# Mutating a minibinder against a Prevotella DUF6108 protein

The starting design is a three-helix minibinder of 63 residues that lies across the strands of its target, a DUF6108 family protein from Prevotella.

Target: MANAQEGLAVNNIFQQYGHSKGCKMVVMKNTKLRGFHLIIYKSLTYPDKYAADINTHLKTDRRAAKKIREVIDNGSIASGYYMMPPHANGINRYVLFSHTSKGKGAVIYIEDELSPEDIMTICYTKRGW

Starting design: DLIRRLYALLPRIKNRHLRRDLRMTVDVLEEYRRENGGGGSDDSENVDKYLRSIIDFIEDDVQ

Backbone model:
């Protein structure tokens, strides 16, 4: 089994919280999203009580990331969309997250071979048809 | 149908960023189900568990 998440703290989020009470994780491999092929799509929803630890892991990965989009609300990040350094084999890696003022949130991790333009289309398409 | 219920509930999420991210995940699962329609029992049950949990997640936030 190849480990595609080398050096990313977000991998710890999915490993630690993927089966925790109040969290729900989905992992899809070789899947499509809005017409585009993705190698990996992971999503985790989490309750407020895990937000501080999850945000710590996200901040770690954020330091090395290219910030595609960030939304700041009252001095804290409400939404993030980050391109991580590519995998050693050239596969692109992205982390998205969002959370409410109450601390509930979602973390999404994507691996693909798409261009930055294509991944932007996926993430900001208004809806599937 | 859990996916149809989710698409009806997603607009009720107040935080637009969370709504967008959850919508993406529902889109992925809807595509998976459409392409694998009704065949796989274990994968279908796991997807249903996730969909039910997201419904609960949204309904807690709306109330």
């Amino acid at each position: 089994m190849a480990n595609a998440q080398e050096g990313l703290a977000v991998n710890n989020i999915f490993q630690q919280y993927g089966h925790s009470k109040g969290c729900k994780m989905v992992v899809m491999k070789n899947t499509k999203l809005r017409g585009f092929h993705l190698i990996i799509y992971k999503s985790l929803t989490y309750p407020d009580k895990y937000a501080a630890d999850i945000n710590t892991h996200l901040k770690t990965d954020r330091r090395a990331a290219k910030k595609i989009r960030e939304v700041i609300d009252n001095g804290s990040i409400a939404s993030g969309y980050y391109m991580m350094p590519p995998h050693a084999n050239g596969i692109n890696r992205y982390v998205l997250f969002s959370h409410t003022s109450k601390g509930k949130g979602a973390v999404i991790y994507i691996e693909d071979e798409l261009s930055p333009e294509d991944i932007m289309t996926i993430c900001y398409t208004k809806r599937g048809w | 149908d859990l996916i149809r219920r989710l698409y009806a509930l997603l607009p009720r999420i107040k935080n637009r960023h969370l709504r967008r991210d959850l919508r993406m995940t529902v889109d992925v699962l809807e595509e998976y189900r459409r392409e694998n329609g009704g065949g796989g029992s274990d994968d279908s049950e796991n997807v249903d568990k996730y969909l039910r949990s997201i419904i609960d997640f949204i309904e807690d936030d709306v109330q």

Helix 2 supplies most of the interface. Its M24 and V28 rest against target L33 and Y41, T25 hydrogen-bonds to target Y41 and S43, and D27 and E35 form salt bridges with target R34 and K32. Helix 3 adds Y50 and F57 alongside. Residues belong to the binder unless assigned to the target. All structures and outcomes here are model predictions, untested by experiment.

## D27P/E35N

In silico, D27P/E35N should sharply lower affinity. The salt bridges to target R34 and K32 both disappear, and proline probably strains helix 2 as well.

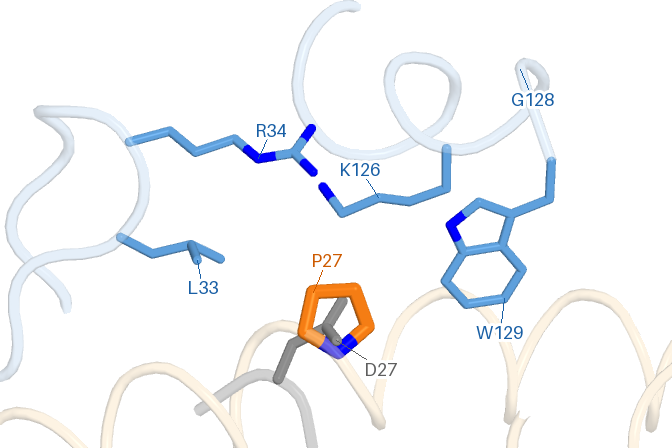
D27P near target L33, R34 and K126, with the old side chain gray, the new one orange and target residues blue. In every panel, a dashed line is a polar contact in that particular model; the discussion ignores those that don't recur across predictions.

## R20I/L22A

The R20I/L22A mutant seems, in the model, to bind far less strongly than the starting design. It finds no reliable placement. Isoleucine cannot reproduce R20's hydrogen bond to target S79, while L22, which only grazes the target, may support the binder's fold.

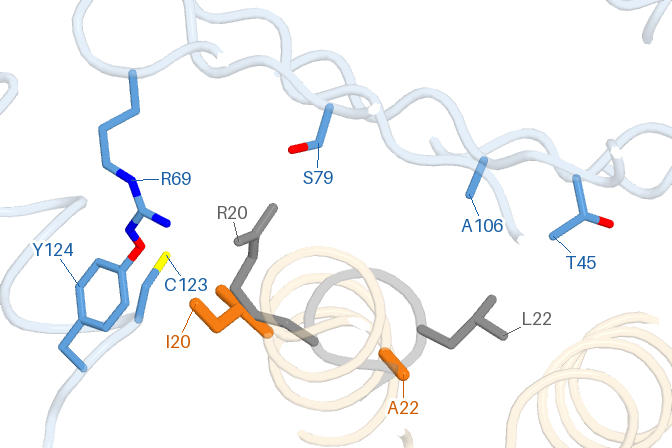
R20I/L22A with target T45, S79, A106 and Y124.

## Y50D/D61V

My prediction is that Y50D/D61V strengthens binding. Y50 lies against target K24, M25 and V26; aspartate gives up M25 but forms a salt bridge with K24. That charge pairing is a plausible cause, although V61, marginal like its predecessor, may contribute. This mutant becomes the current lead.

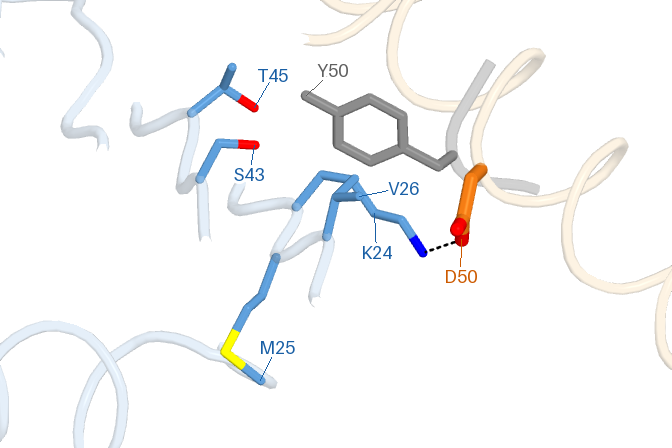
Y50D beside target K24, M25 and V26.

## S53G

In silico, S53G should raise affinity. Glycine largely gives up serine's contact with target K24, while I54 reaches that lysine and F57 gains target G105. Removing the side chain perhaps lets helix 3 settle closer. The mutation is carried forward.

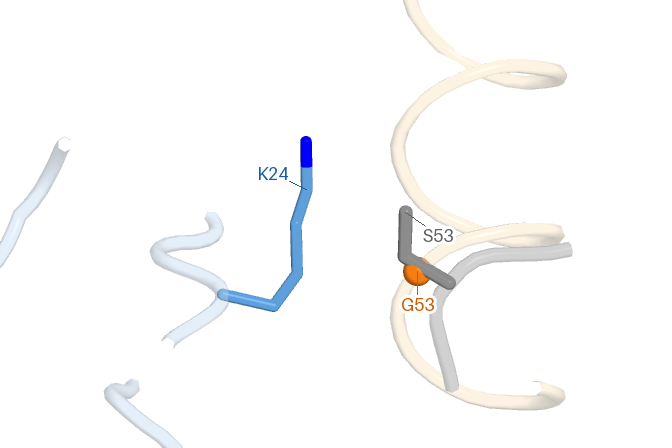
S53G next to target K24.

## L6S/D21L/D60E

The L6S/D21L/D60E mutant appears, by computation, to bind more strongly than the current lead. D21 hydrogen-bonds to target S98 and touches I108, whereas leucine nestles among target L96, F97, S98 and I108. This mostly nonpolar patch probably suits leucine better than a carboxylate, though the mutation is not isolated. Position 6 stays off the interface, E60 loses D60's salt bridge to target K104, and Y7 gains target W129. All three mutations join the current lead.

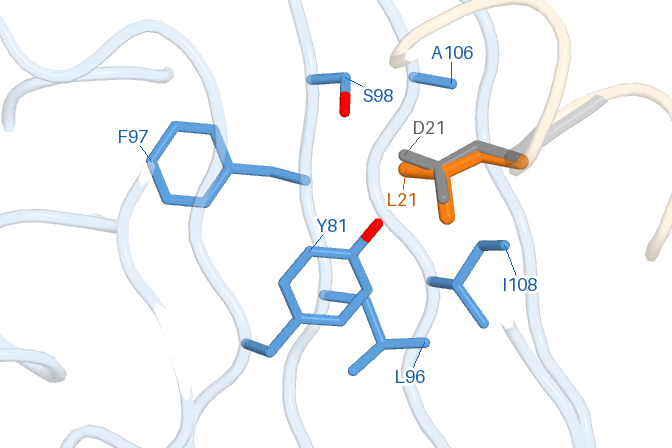
D21L among target L96, F97, S98 and I108.

## R23E/K49R

My expectation is that R23E/K49R leaves binding essentially unchanged. Glutamate removes a like-charge pairing with target K126 and keeps the contact with target W129, but forms no salt bridge. Either residue at 49 only brushes target K24. The current lead stays.

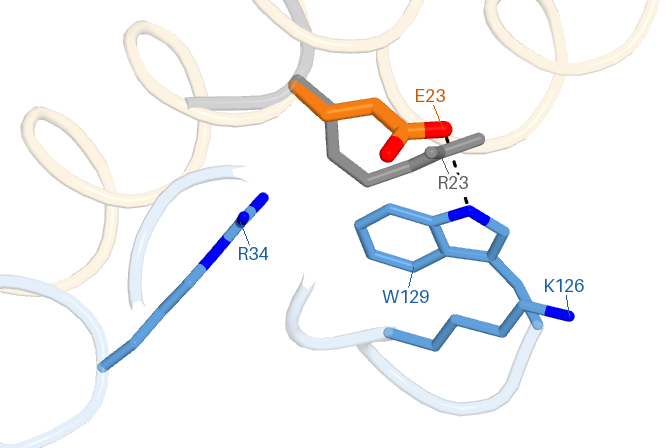
R23E near target K126 and W129.

## P11N/L22A/E31K

In silico, P11N/L22A/E31K should greatly lower affinity. The binder docks differently: N11 loses proline's contact with target W129, A22 makes no steady contact, and K31 lies against target M28 and T31 instead of K32. Repulsion between the lysines could contribute, as could shrinking L22.

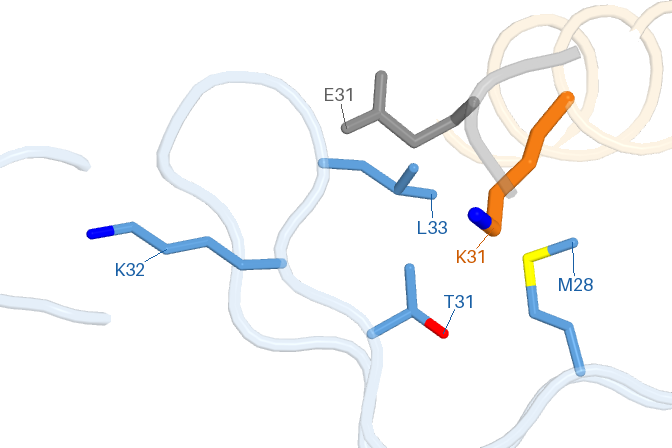
E31K near target M28, T31 and K32.

## H17F/R20H/L22R

The model suggests that H17F/R20H/L22R binds far less strongly than the current lead. No dependable pose emerges, so the new contacts are unknown. The mutations disturb H17, which meets target V71, S79 and S98, and R20, now against target C123 and Y124, besides charging position 22.

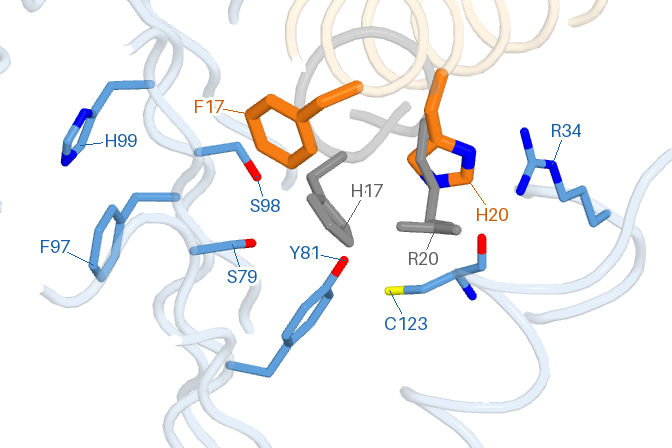
H17F/R20H, laid onto the earlier design's pose, near target S79, S98 and C123.

## L22R/Y32H

I predict that L22R/Y32H weakens binding substantially. Histidine keeps tyrosine's contact with target M28, and R22 has no steady target partner. The binder shifts, with Y7 and L10 leaving target W129 and K14 pairing with target D73. Arginine may disrupt helix packing that leucine supports.

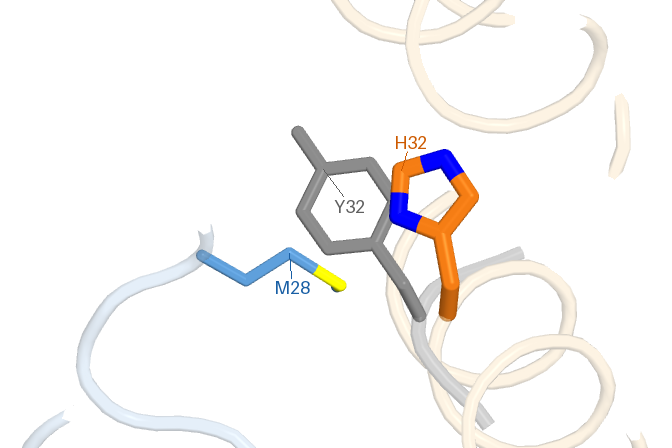
Y32H beside target M28.

## L10Y

In silico, L10Y should not appreciably alter affinity. Tyrosine rests on target W129 just as leucine does, suggesting that either large side chain can cover the indole ring. The current lead keeps leucine.

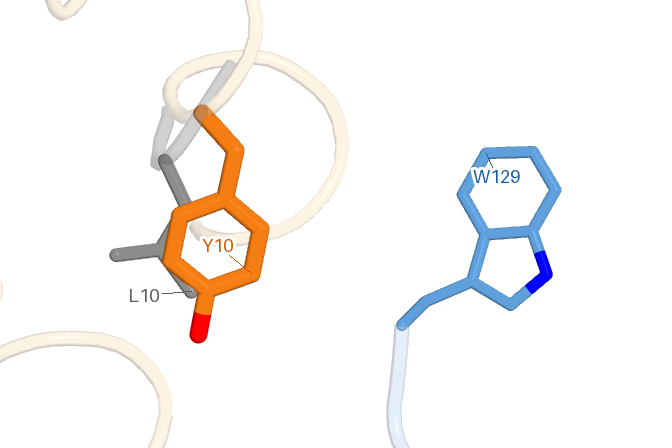
L10Y against target W129.

## L21W

The L21W mutant seems, as modelled, to bind less strongly than the current lead. Tryptophan keeps leucine's partners, reaches target C123 and Y124, and hydrogen-bonds to the backbone of target F97, while Y7 loses target W129. The ring may be too bulky here; extra contacts need not mean a better fit.

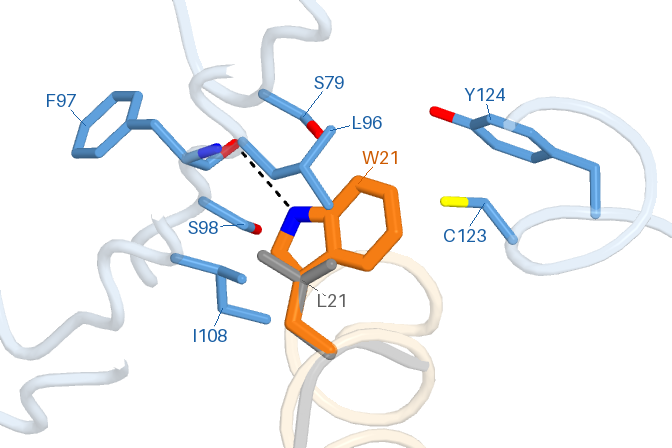
L21W among target L96, F97, I108, C123 and Y124.

## N15Q/R20I/L22F

My prediction is that N15Q/R20I/L22F weakens binding. Q15 remains peripheral, I20 retains target C123 and Y124, and F22 presses against target T45 as L18 loses target A106. The contacts offer no clear explanation, though L22 has again been replaced.

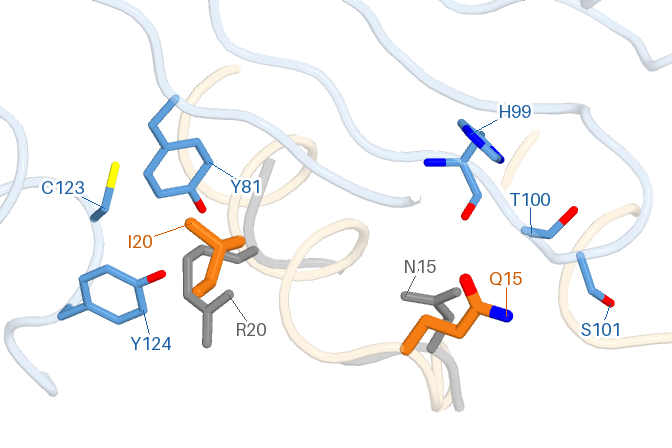
N15Q/R20I with target H99, T100, C123 and Y124.

## N15D/D27E/E60D

In silico, N15D/D27E/E60D should leave affinity about the same. E27 preserves the salt bridge to target R34, D60 restores one to target K104, and D15 stays marginal. L10 and R23 lose target W129, possibly offsetting any gain. The current lead is retained.

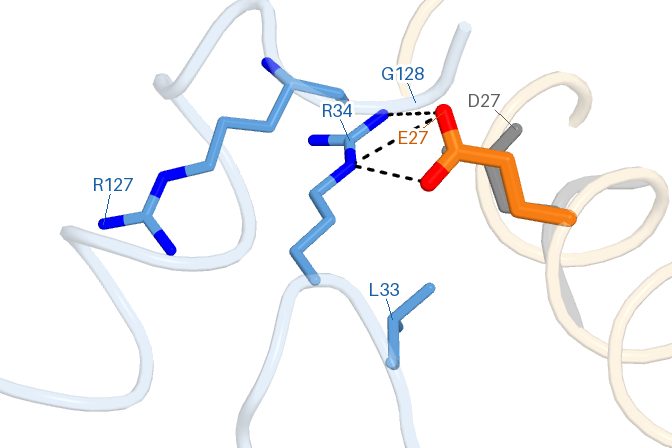
D27E beside target L33 and R34.

## L10A/L21W

By computation, the L10A/L21W mutant appears to bind far less strongly than the current lead. W21 again hydrogen-bonds to the backbone of target F97, and M24 loses target L33. The drop exceeds that with L21W alone, implicating alanine, which still touches target W129 but presumably covers less of it.

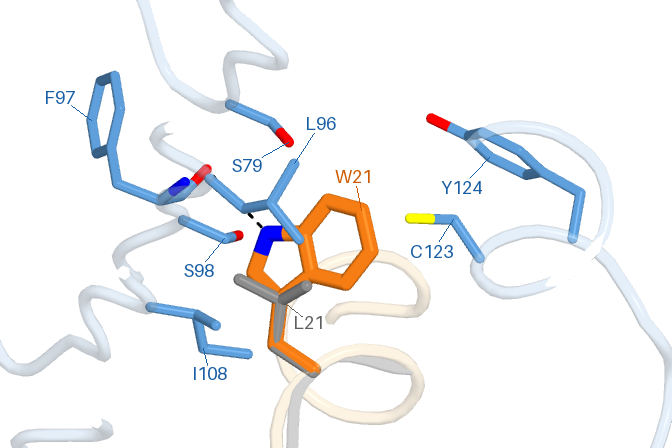
L21W with target L96, F97, I108 and C123.

## M24F/D50Q/F57L

I expect M24F/D50Q/F57L to weaken binding greatly. F24 reaches beyond methionine's partners to target Y41, I108, I110 and I122, but T25 loses its backbone hydrogen bond to Y41, which hints at crowding. Q50 trades the salt bridge with target K24 for a hydrogen bond to target S43, and L57 loses target G105. Any of these could be responsible.

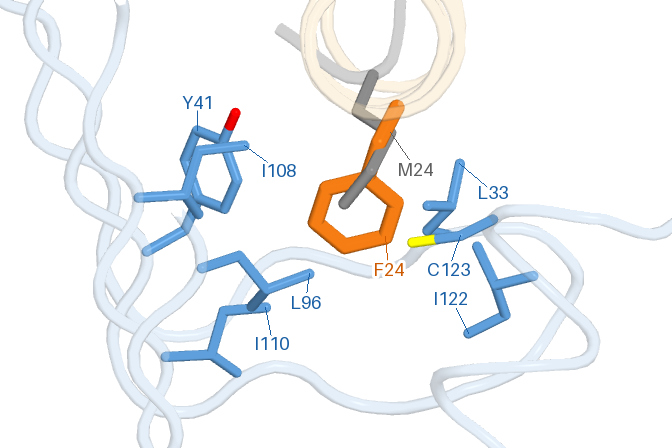
M24F among target L33, Y41, I108, I110 and I122.

## D27R/F57L

In silico, D27R/F57L should lower affinity. Arginine turns the salt bridge with target R34 into a like-charge encounter, apparently uncompensated by a hydrogen bond to the backbone of target G128. L57 again falls short of target G105, and Y7 and L10 leave target W129.

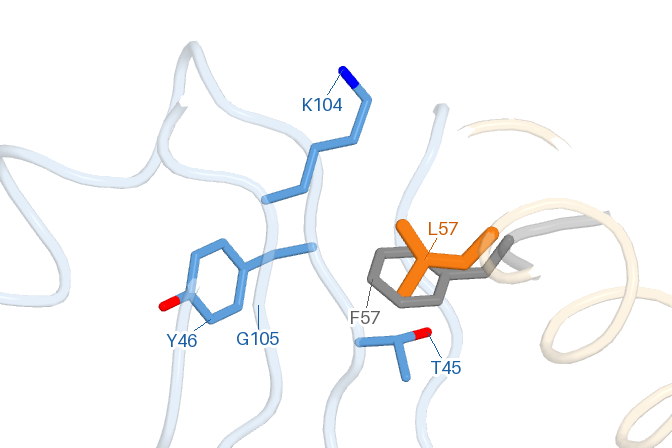
F57L near target T45, K104 and G105.

## R20K/E31N/F57A

The R20K/E31N/F57A mutant seems, in the model, to bind less strongly than the current lead. K20 only skims target C123 and Y124, and A57 keeps target T45 but loses K104 and G105. N31 still meets target K32, without a complementary charge. Thinner packing at 20 and 57 is a plausible cause.

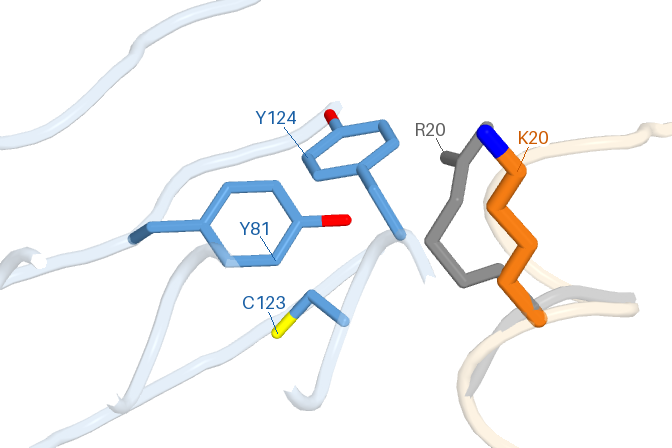
R20K near target Y81, C123 and Y124.

## Y7V/M24E

My prediction is that Y7V/M24E weakens binding severely. The mutant has no credible docking position. Glutamate would bring a charge into methionine's nonpolar site by target L33 and C123, and valine may be too short to replace Y7 on target W129.

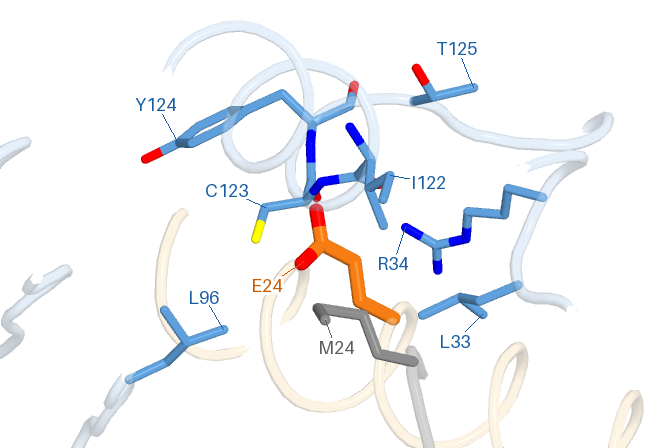
Y7V/M24E, laid onto the earlier design's pose, showing position 24 near target L33, L96 and C123.

## The final design and the target's preferences

The best design carries L6S/D21L/Y50D/S53G/D60E/D61V. Its interface is confidently modelled, and it is predicted to bind far better than the starting design.

Final design: DLIRRSYALLPRIKNRHLRRLLRMTVDVLEEYRRENGGGGSDDSENVDKDLRGIIDFIEEVVQ

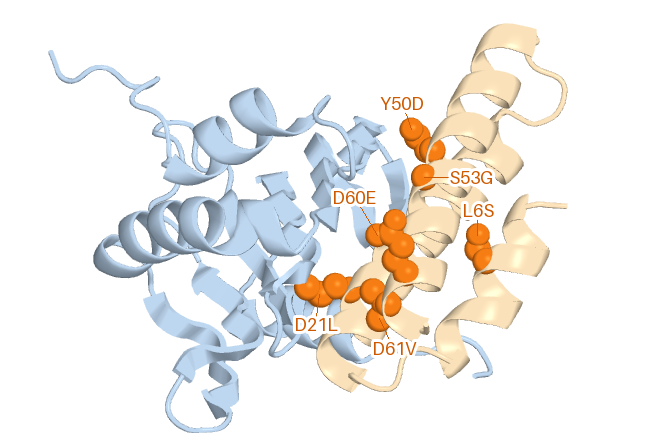
The final complex, with the target pale blue, the binder pale orange and side chains that differ from the start as orange spheres.

The predictions favor medium-sized nonpolar side chains in the middle of helix 2: leucine at 21 against target L96, F97 and I108, and methionine at 24 against target L33 and C123. T25 and V28, never varied, sit against target Y41. Acidic residues at 27 and 50 complement target R34 and K24. On helix 3, the model prefers glycine to serine at 53, and F57 spans target T45, K104 and G105. On helix 1, leucine or tyrosine at 10 suits target W129.

The predictions disfavor tryptophan at 21. On weaker evidence, from combined mutations, they also argue against charge or extra bulk at 24, proline or arginine at 27, and smaller residues at 10 or 57. Every mutant replacing R20 or L22 fares worse, so both are best retained, even though L22 scarcely meets the target.